# Designing a minibinder for Hepatospora eriocheir PLP1

The target is PLP1 from Hepatospora eriocheir, possibly just one domain of it.

Target sequence: MKNFDNDDFLKSYAQKKFNDLKSNFKEYTDEEELINKTIEGKGTLVVHFFSEEFEKCKILNKKLEEVVREYEKIEFVKINANNCPKMCKSLEIQTLPFLCVFKDGYLINSSVGFEKLGNKENIDQNSLKLFLNQIVK

Starting binder: MPRPSGEPLDPEDEEAFRIVEEVIERVDSLEALRRYMSDPENRRRFSRAMRHLALLQMKYPEYYRSPAVEKLRRLYVEARQ

Backbone model:
Amino acid sequence: MKNFDNDDFLKSYAQKKFNDLKSNFKEYTDEEELINKTIEGKGTLVVHFFSEEFEKCKILNKKLEEVVREYEKIEFVKINANNCPKMCKSLEIQTLPFLCVFKDGYLINSSVGFEKLGNKENIDQNSLKLFLNQIVK
Amino acid sequence: MPRPSGEPLDPEDEEAFRIVEEVIERVDSLEALRRYMSDPENRRRFSRAMRHLALLQMKYPEYYRSPAVEKLRRLYVEARQ
Repeated sequence: MKNFDNDDFLKSYAQKKFNDLKSNFKEYTDEEELINKTIEGKGTLVVHFFSEEFEKCKILNKKLEEVVREYEKIEFVKINANNCPKMCKSLEIQTLPFLCVFKDGYLINSSVGFEKLGNKENIDQNSLKLFLNQIVK
Repeated sequence: MPRPSGEPLDPEDEEAFRIVEEVIERVDSLEALRRYMSDPENRRRFSRAMRHLALLQMKYPEYYRSPAVEKLRRLYVEARQ
């Protein structure tokens, strides 16, 4: 096996995968930037409010990453709840994960925990896709 | 300008509505928006008003559906193109 060619290929492949993930499921760290994004008013935006403390948030982030490319008409973004006190107060977020849907600048839906994505304890991939399919109609 | 029905607002929300309403009253067309934005202070007011509108929509989603708010949003989007 050619070590030079393998190392260059793997580094290039990893960078491409990182860039693809970054462009398709962006994490905002600046709350004001995300607030402005929600009112730009074109297309469909799904926002995941998460915390590193909660396993359910990690699970939801992973599931969203798995379906992002299937929903090219949906922009998926995430923000750590600790970085968005104004939005958390306005949305009255008390339980994470919290998922918000903006369509053409309108807040049209939200999900607390996994309630609309499976049940209280478990996310179901088919339920997640059903939730997302209703958004794109 | 319609407000959420049936609930007293805290002072911060009431001020946010006033800020948005002031812009809505002055900006009713693309031409009016361009004239409004020619003043740097008005550009700051407009930006602040749009952030208030986003947060108000999150707390009072029915507010965002008024014809006046929908018009302002459409002008905002069109002007950025």

All structures and effects described here come from a prediction model rather than from measurement, and real binding may differ.

## Helices 3 and 4 and the loop between them

What happens when the binder takes E70W and R73L, both in helix 4?

Prediction: The modelled interaction gets much weaker. In the starting design, our initial template, both residues lie against target Tyr106, and Arg73 hydrogen-bonds to the backbone of target Asp104. Leucine's side chain cannot make that bond, but the variant has no reliable placement, and neither swap can be singled out.

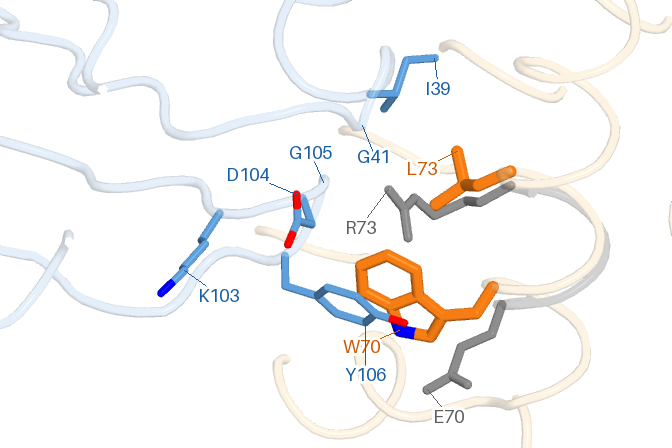
E70W and R73L overlaid on the template's pose near target Asp104, Gly105 and Tyr106, with old side chains gray, new ones orange and target residues blue. The close-ups each come from a single predicted structure, whose polar contacts are dashed; some don't hold up in repeat predictions, and the text doesn't count them.

How does L55F in helix 3 fare alongside R73H?

Prediction: This pair is computed to be strongly unfavorable. Binder Leu55 normally rests on target Ile35, Lys86 and Met87. Phenylalanine adds bulk there, while histidine shortens the reach of position 73. The model cannot settle on a binding arrangement.

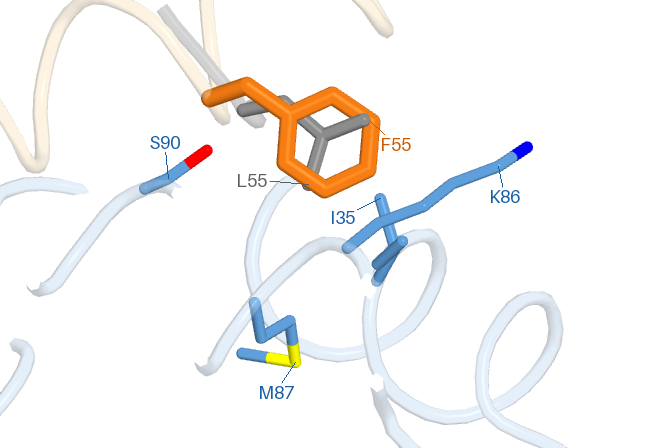
L55F beside target Ile35, Lys86, Met87 and Ser90.

What about R51V in helix 3, with Y64E in the following loop?

Prediction: Binding becomes far less likely, by the model, which finds no convincing pose. Binder Arg51 lies along target Glu32, Ile35 and Asn36 and forms a salt bridge with Glu32, something valine cannot do. Binder Tyr64 only grazes target Tyr106, though its replacement could matter too.

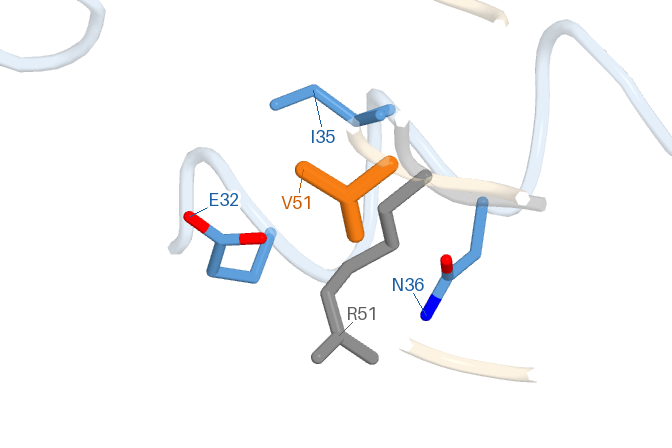
R51V overlaid on the template's pose near target Glu32, Ile35 and Asn36.

And if Y64E is paired with L55V?

Prediction: The modelled interaction weakens sharply, again with no dependable placement. Valine is shorter than leucine and less suited to helices, so it may fit poorly against target Ile35 and Met87. The shared Y64E swap could also account for both results.

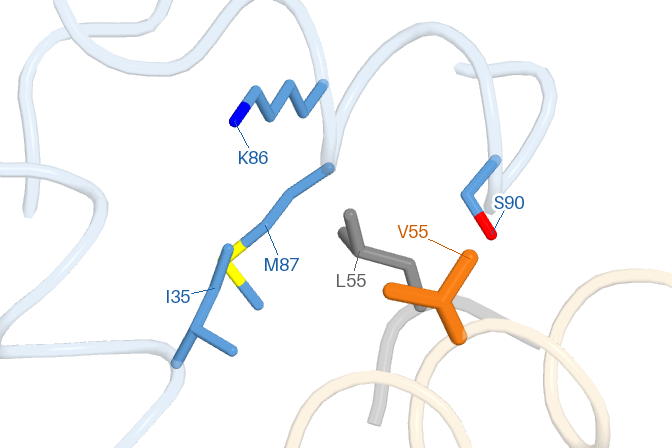
L55V beside target Ile35, Lys86, Met87 and Ser90.

What does M50N, in helix 3, do alone?

Prediction: The variant is much less likely to bind, by the model. Asparagine touches target Ile39 just as methionine does, while binder Arg51 loses contact with target Asn36. A polar amide may be a poor partner for isoleucine, but the contacts hardly explain so large a drop.

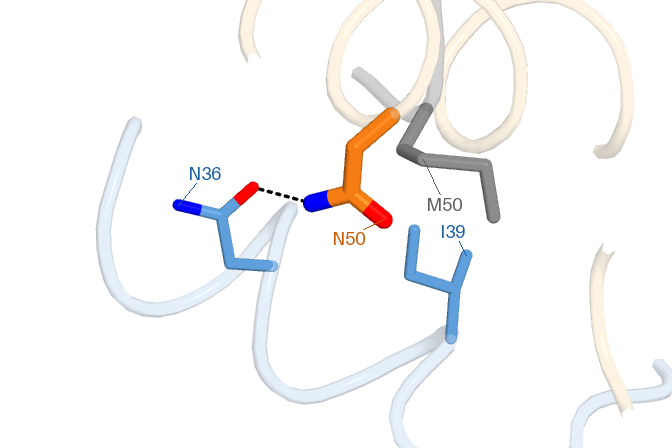
M50N near target Asn36 and Ile39.

## The far end of helix 4

How does the model respond to R80Q?

Prediction: The modelled interaction is essentially unchanged, and the template stays. Binder Arg80 forms a salt bridge with target Glu40, whereas glutamine makes no lasting contact. This bridge appears dispensable, perhaps because water competes well for charges at a chain's end.

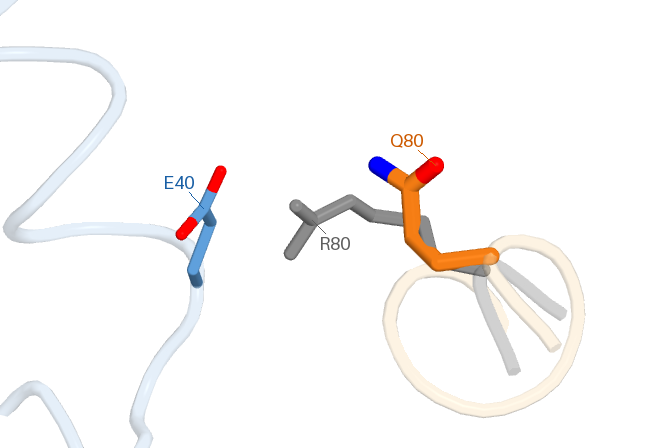
R80Q near target Glu40.

What follows from E78A, two positions earlier?

Prediction: The swap is computed to be favorable, and this variant becomes the template. Neither side chain contacts the target steadily. Binder Arg80 trades its bridge to target Glu40 for contact with target Asn36, which binder Arg51 leaves. Alanine favors helices and may steady helix 4, an indirect explanation that the contacts cannot confirm.

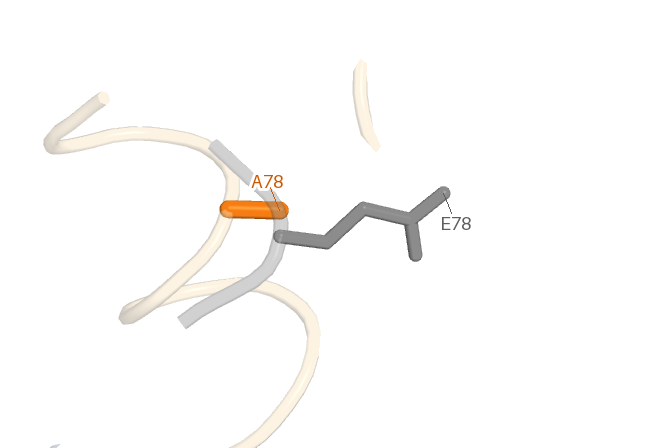
E78A, with the old binder overlaid on the new pose and no target residue close enough to draw.

## Helix 3 and its surroundings

With Ala78 in place, what do R51K and L55M do together?

Prediction: The modelled interaction gets much weaker. Binder Lys51 keeps the salt bridge to target Glu32 but loses arginine's packing against Glu32 and Ile35. Binder Met55 retains target Ile35 and Lys86, yet gives up Met87 and Ser90, including a hydrogen bond from its own backbone to Ser90. New bonds to the backbone of target Leu107 do not compensate. Shape seems to matter as well as charge and hydrophobicity.

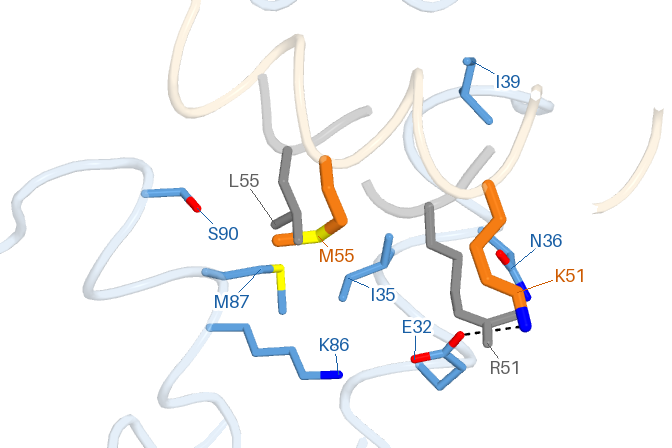
R51K and L55M near target Glu32, Ile35, Lys86, Met87 and Ser90.

How about R51M, with V77K in helix 4?

Prediction: This variant is less likely to bind, by the model. Binder Met51 preserves the packing on target Glu32 and Ile35, without the salt bridge. Binder Val77 sits against target Ile39 and Glu40, but lysine instead hydrogen-bonds to the backbone of target Gly41. Either loss could be responsible.

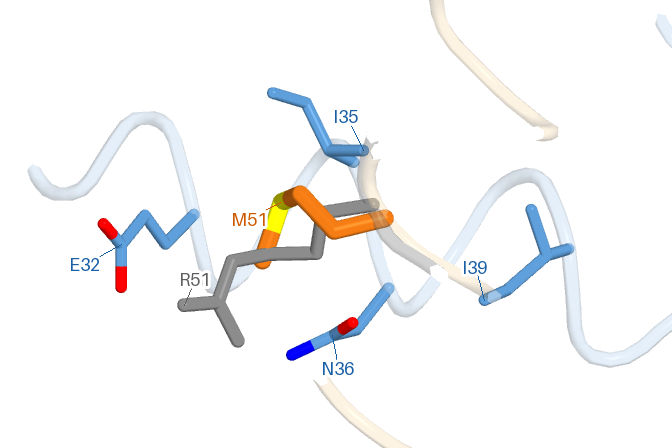
R51M near target Glu32, Ile35, Asn36 and Ile39.

What is the effect of Y63F, which removes a hydroxyl in the loop after helix 3?

Prediction: It is computed to be unfavorable. Neither ring has a steady target contact, yet binder Leu55 loses target Ser90 and binder Val77 loses target Ile39, while salt bridges form to target Lys89 and Glu40. The hydroxyl may help organize the binder itself.

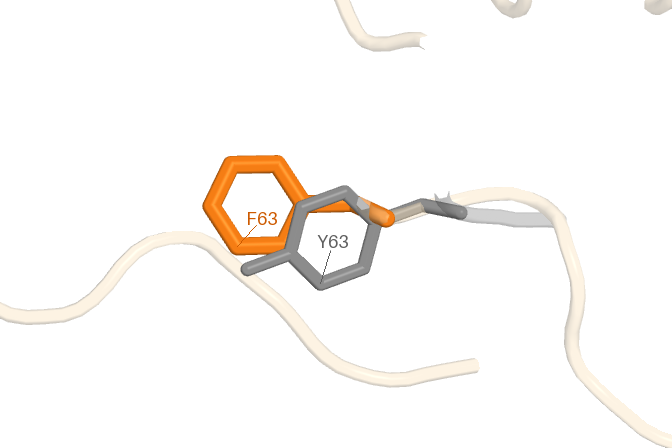
Y63F, with no target residue close enough to draw.

What if R65A in that loop accompanies R80L in helix 4?

Prediction: The modelled interaction weakens. Binder Arg65 leans on target Tyr106, which alanine scarcely reaches, and binder Leu80 drops arginine's contact with target Asn36. The earlier tolerance of R80Q points toward Arg65 as the costlier loss, though that was a different template and side chain.

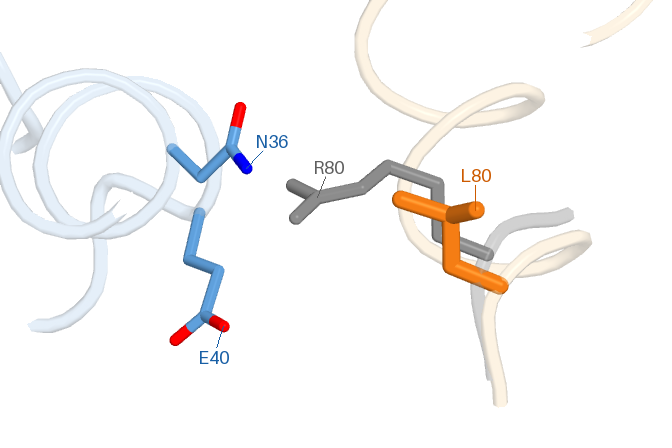
R80L near target Asn36 and Glu40.

How does L55F behave on its own?

Prediction: The model makes binding far less likely. The ring keeps leucine's contacts with target Ile35, Lys86 and Met87 and extends to Glu31 and Glu32. Meanwhile, binder Arg51 stops packing against target Glu32, and binder Met58 leaves target Thr38 and picks up Leu107. The larger residue probably displaces its neighbors, so touching more of the target need not mean fitting better.

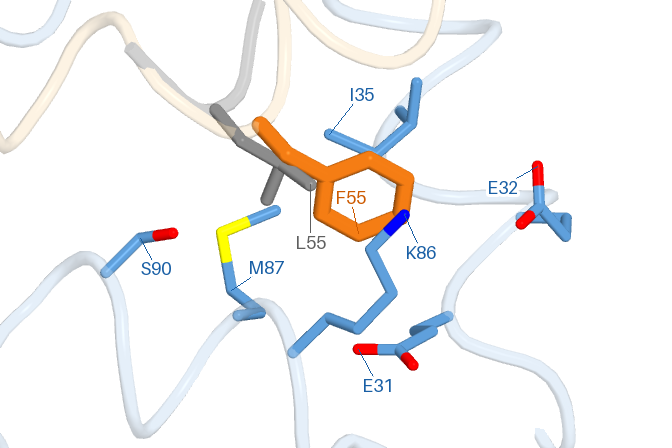
L55F among target Glu31, Glu32, Ile35, Lys86, Met87 and Ser90.

What comes of combining R51E and L55Q?

Prediction: The combination is computed to be highly unfavorable, with no trustworthy pose. Glutamate would replace the attraction to target Glu32 with repulsion, and glutamine would set a polar group against target Ile35 and Met87. Both are plausible causes.

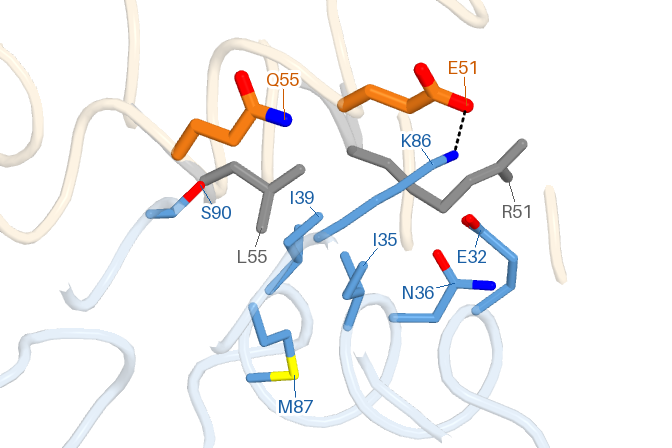
R51E and L55Q near target Glu32, Ile35, Met87 and Ser90.

Do D13S in helix 1 and F46L in helix 3 change anything?

Prediction: The modelled interaction gets stronger, and both swaps join Ala78 in the template. Neither position holds a steady target contact before or after, and binder Gln57 even loses its packing on target Tyr106. The contacts do not explain the gain, which may arise within the binder from either swap or both.

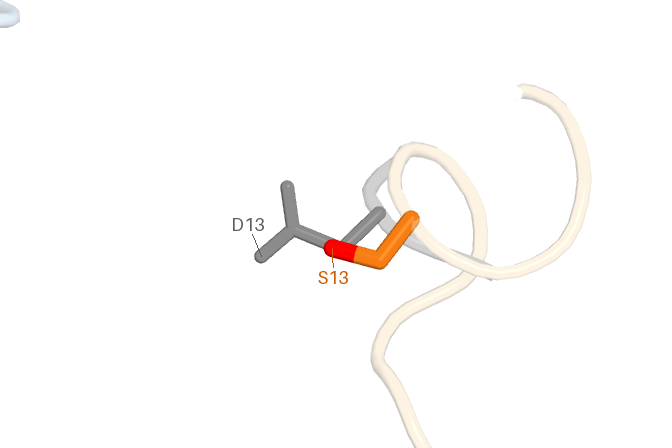
D13S, with no target residue close enough to draw.

## The middle of helix 4

On this template, what does R73M do?

Prediction: The swap is computed to be unfavorable. Binder Arg73 here hydrogen-bonds to the backbone of target Ile39, while methionine only brushes that residue. Methionine is long and flexible too, so the missing hydrogen-bond donor is the likely cause.

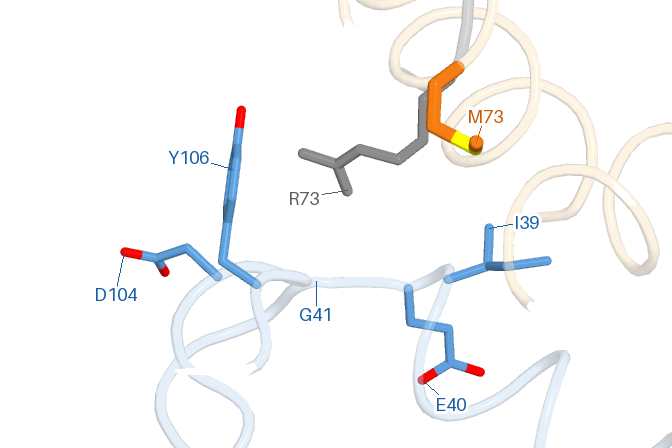
R73M near target Ile39, Glu40, Gly41, Asp104 and Tyr106.

And R73W together with V77A?

Prediction: The modelled interaction becomes much weaker. Neither new side chain holds onto the target, so binder Arg73's hydrogen bond and Val77's packing on target Ile39 and Glu40 both vanish. Binder Lys59 shifts from target Ser90 to Leu91 and a salt bridge with Glu92, suggesting that the binder slips without its grip around Ile39.

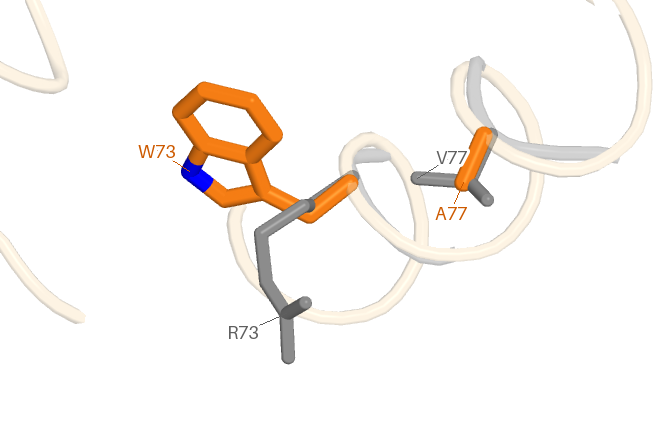
R73W and V77A, with the old binder overlaid on the new pose and no target residue close enough to draw.

## What the target wants

The best design carries D13S, F46L and E78A. By the model, it is far more likely to bind than the starting design, and its interface is confidently predicted.

Final binder: MPRPSGEPLDPESEEAFRIVEEVIERVDSLEALRRYMSDPENRRRLSRAMRHLALLQMKYPEYYRSPAVEKLRRLYVAARQ

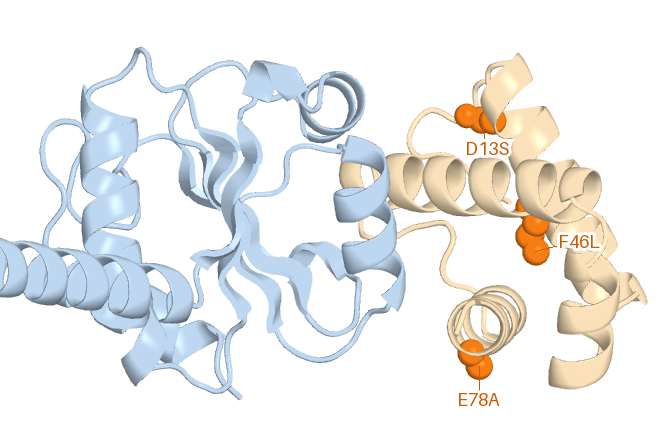
The final complex, with the target pale blue, the binder pale orange and the side chains that differ from the start as orange spheres.

The predictions favor a hydrophobic center on binder helix 3. Leu55 fits against target Ile35, Lys86, Met87 and Ser90, and Met58, never swapped, meets target Thr38, Met87, Leu91 and Phe102. Binder Ala54, Tyr76 and Val77 cover target Ile39.

Around this center, the model favors arginine at binder position 51, for both packing and a salt bridge with target Glu32, and at 73, for a hydrogen bond to the target backbone. Binder Arg65 and Glu70 meet target Tyr106, while position 80 looks more forgiving.

The predictions argue against phenylalanine at binder position 55, asparagine at 50, phenylalanine at 63 and methionine at 73. Other replacements of Leu55, Arg51, Arg73 and Val77 also fare poorly, though only in pairs of swaps. The computed gains come from keeping the contacting side chains and changing positions that make no steady contact with the target.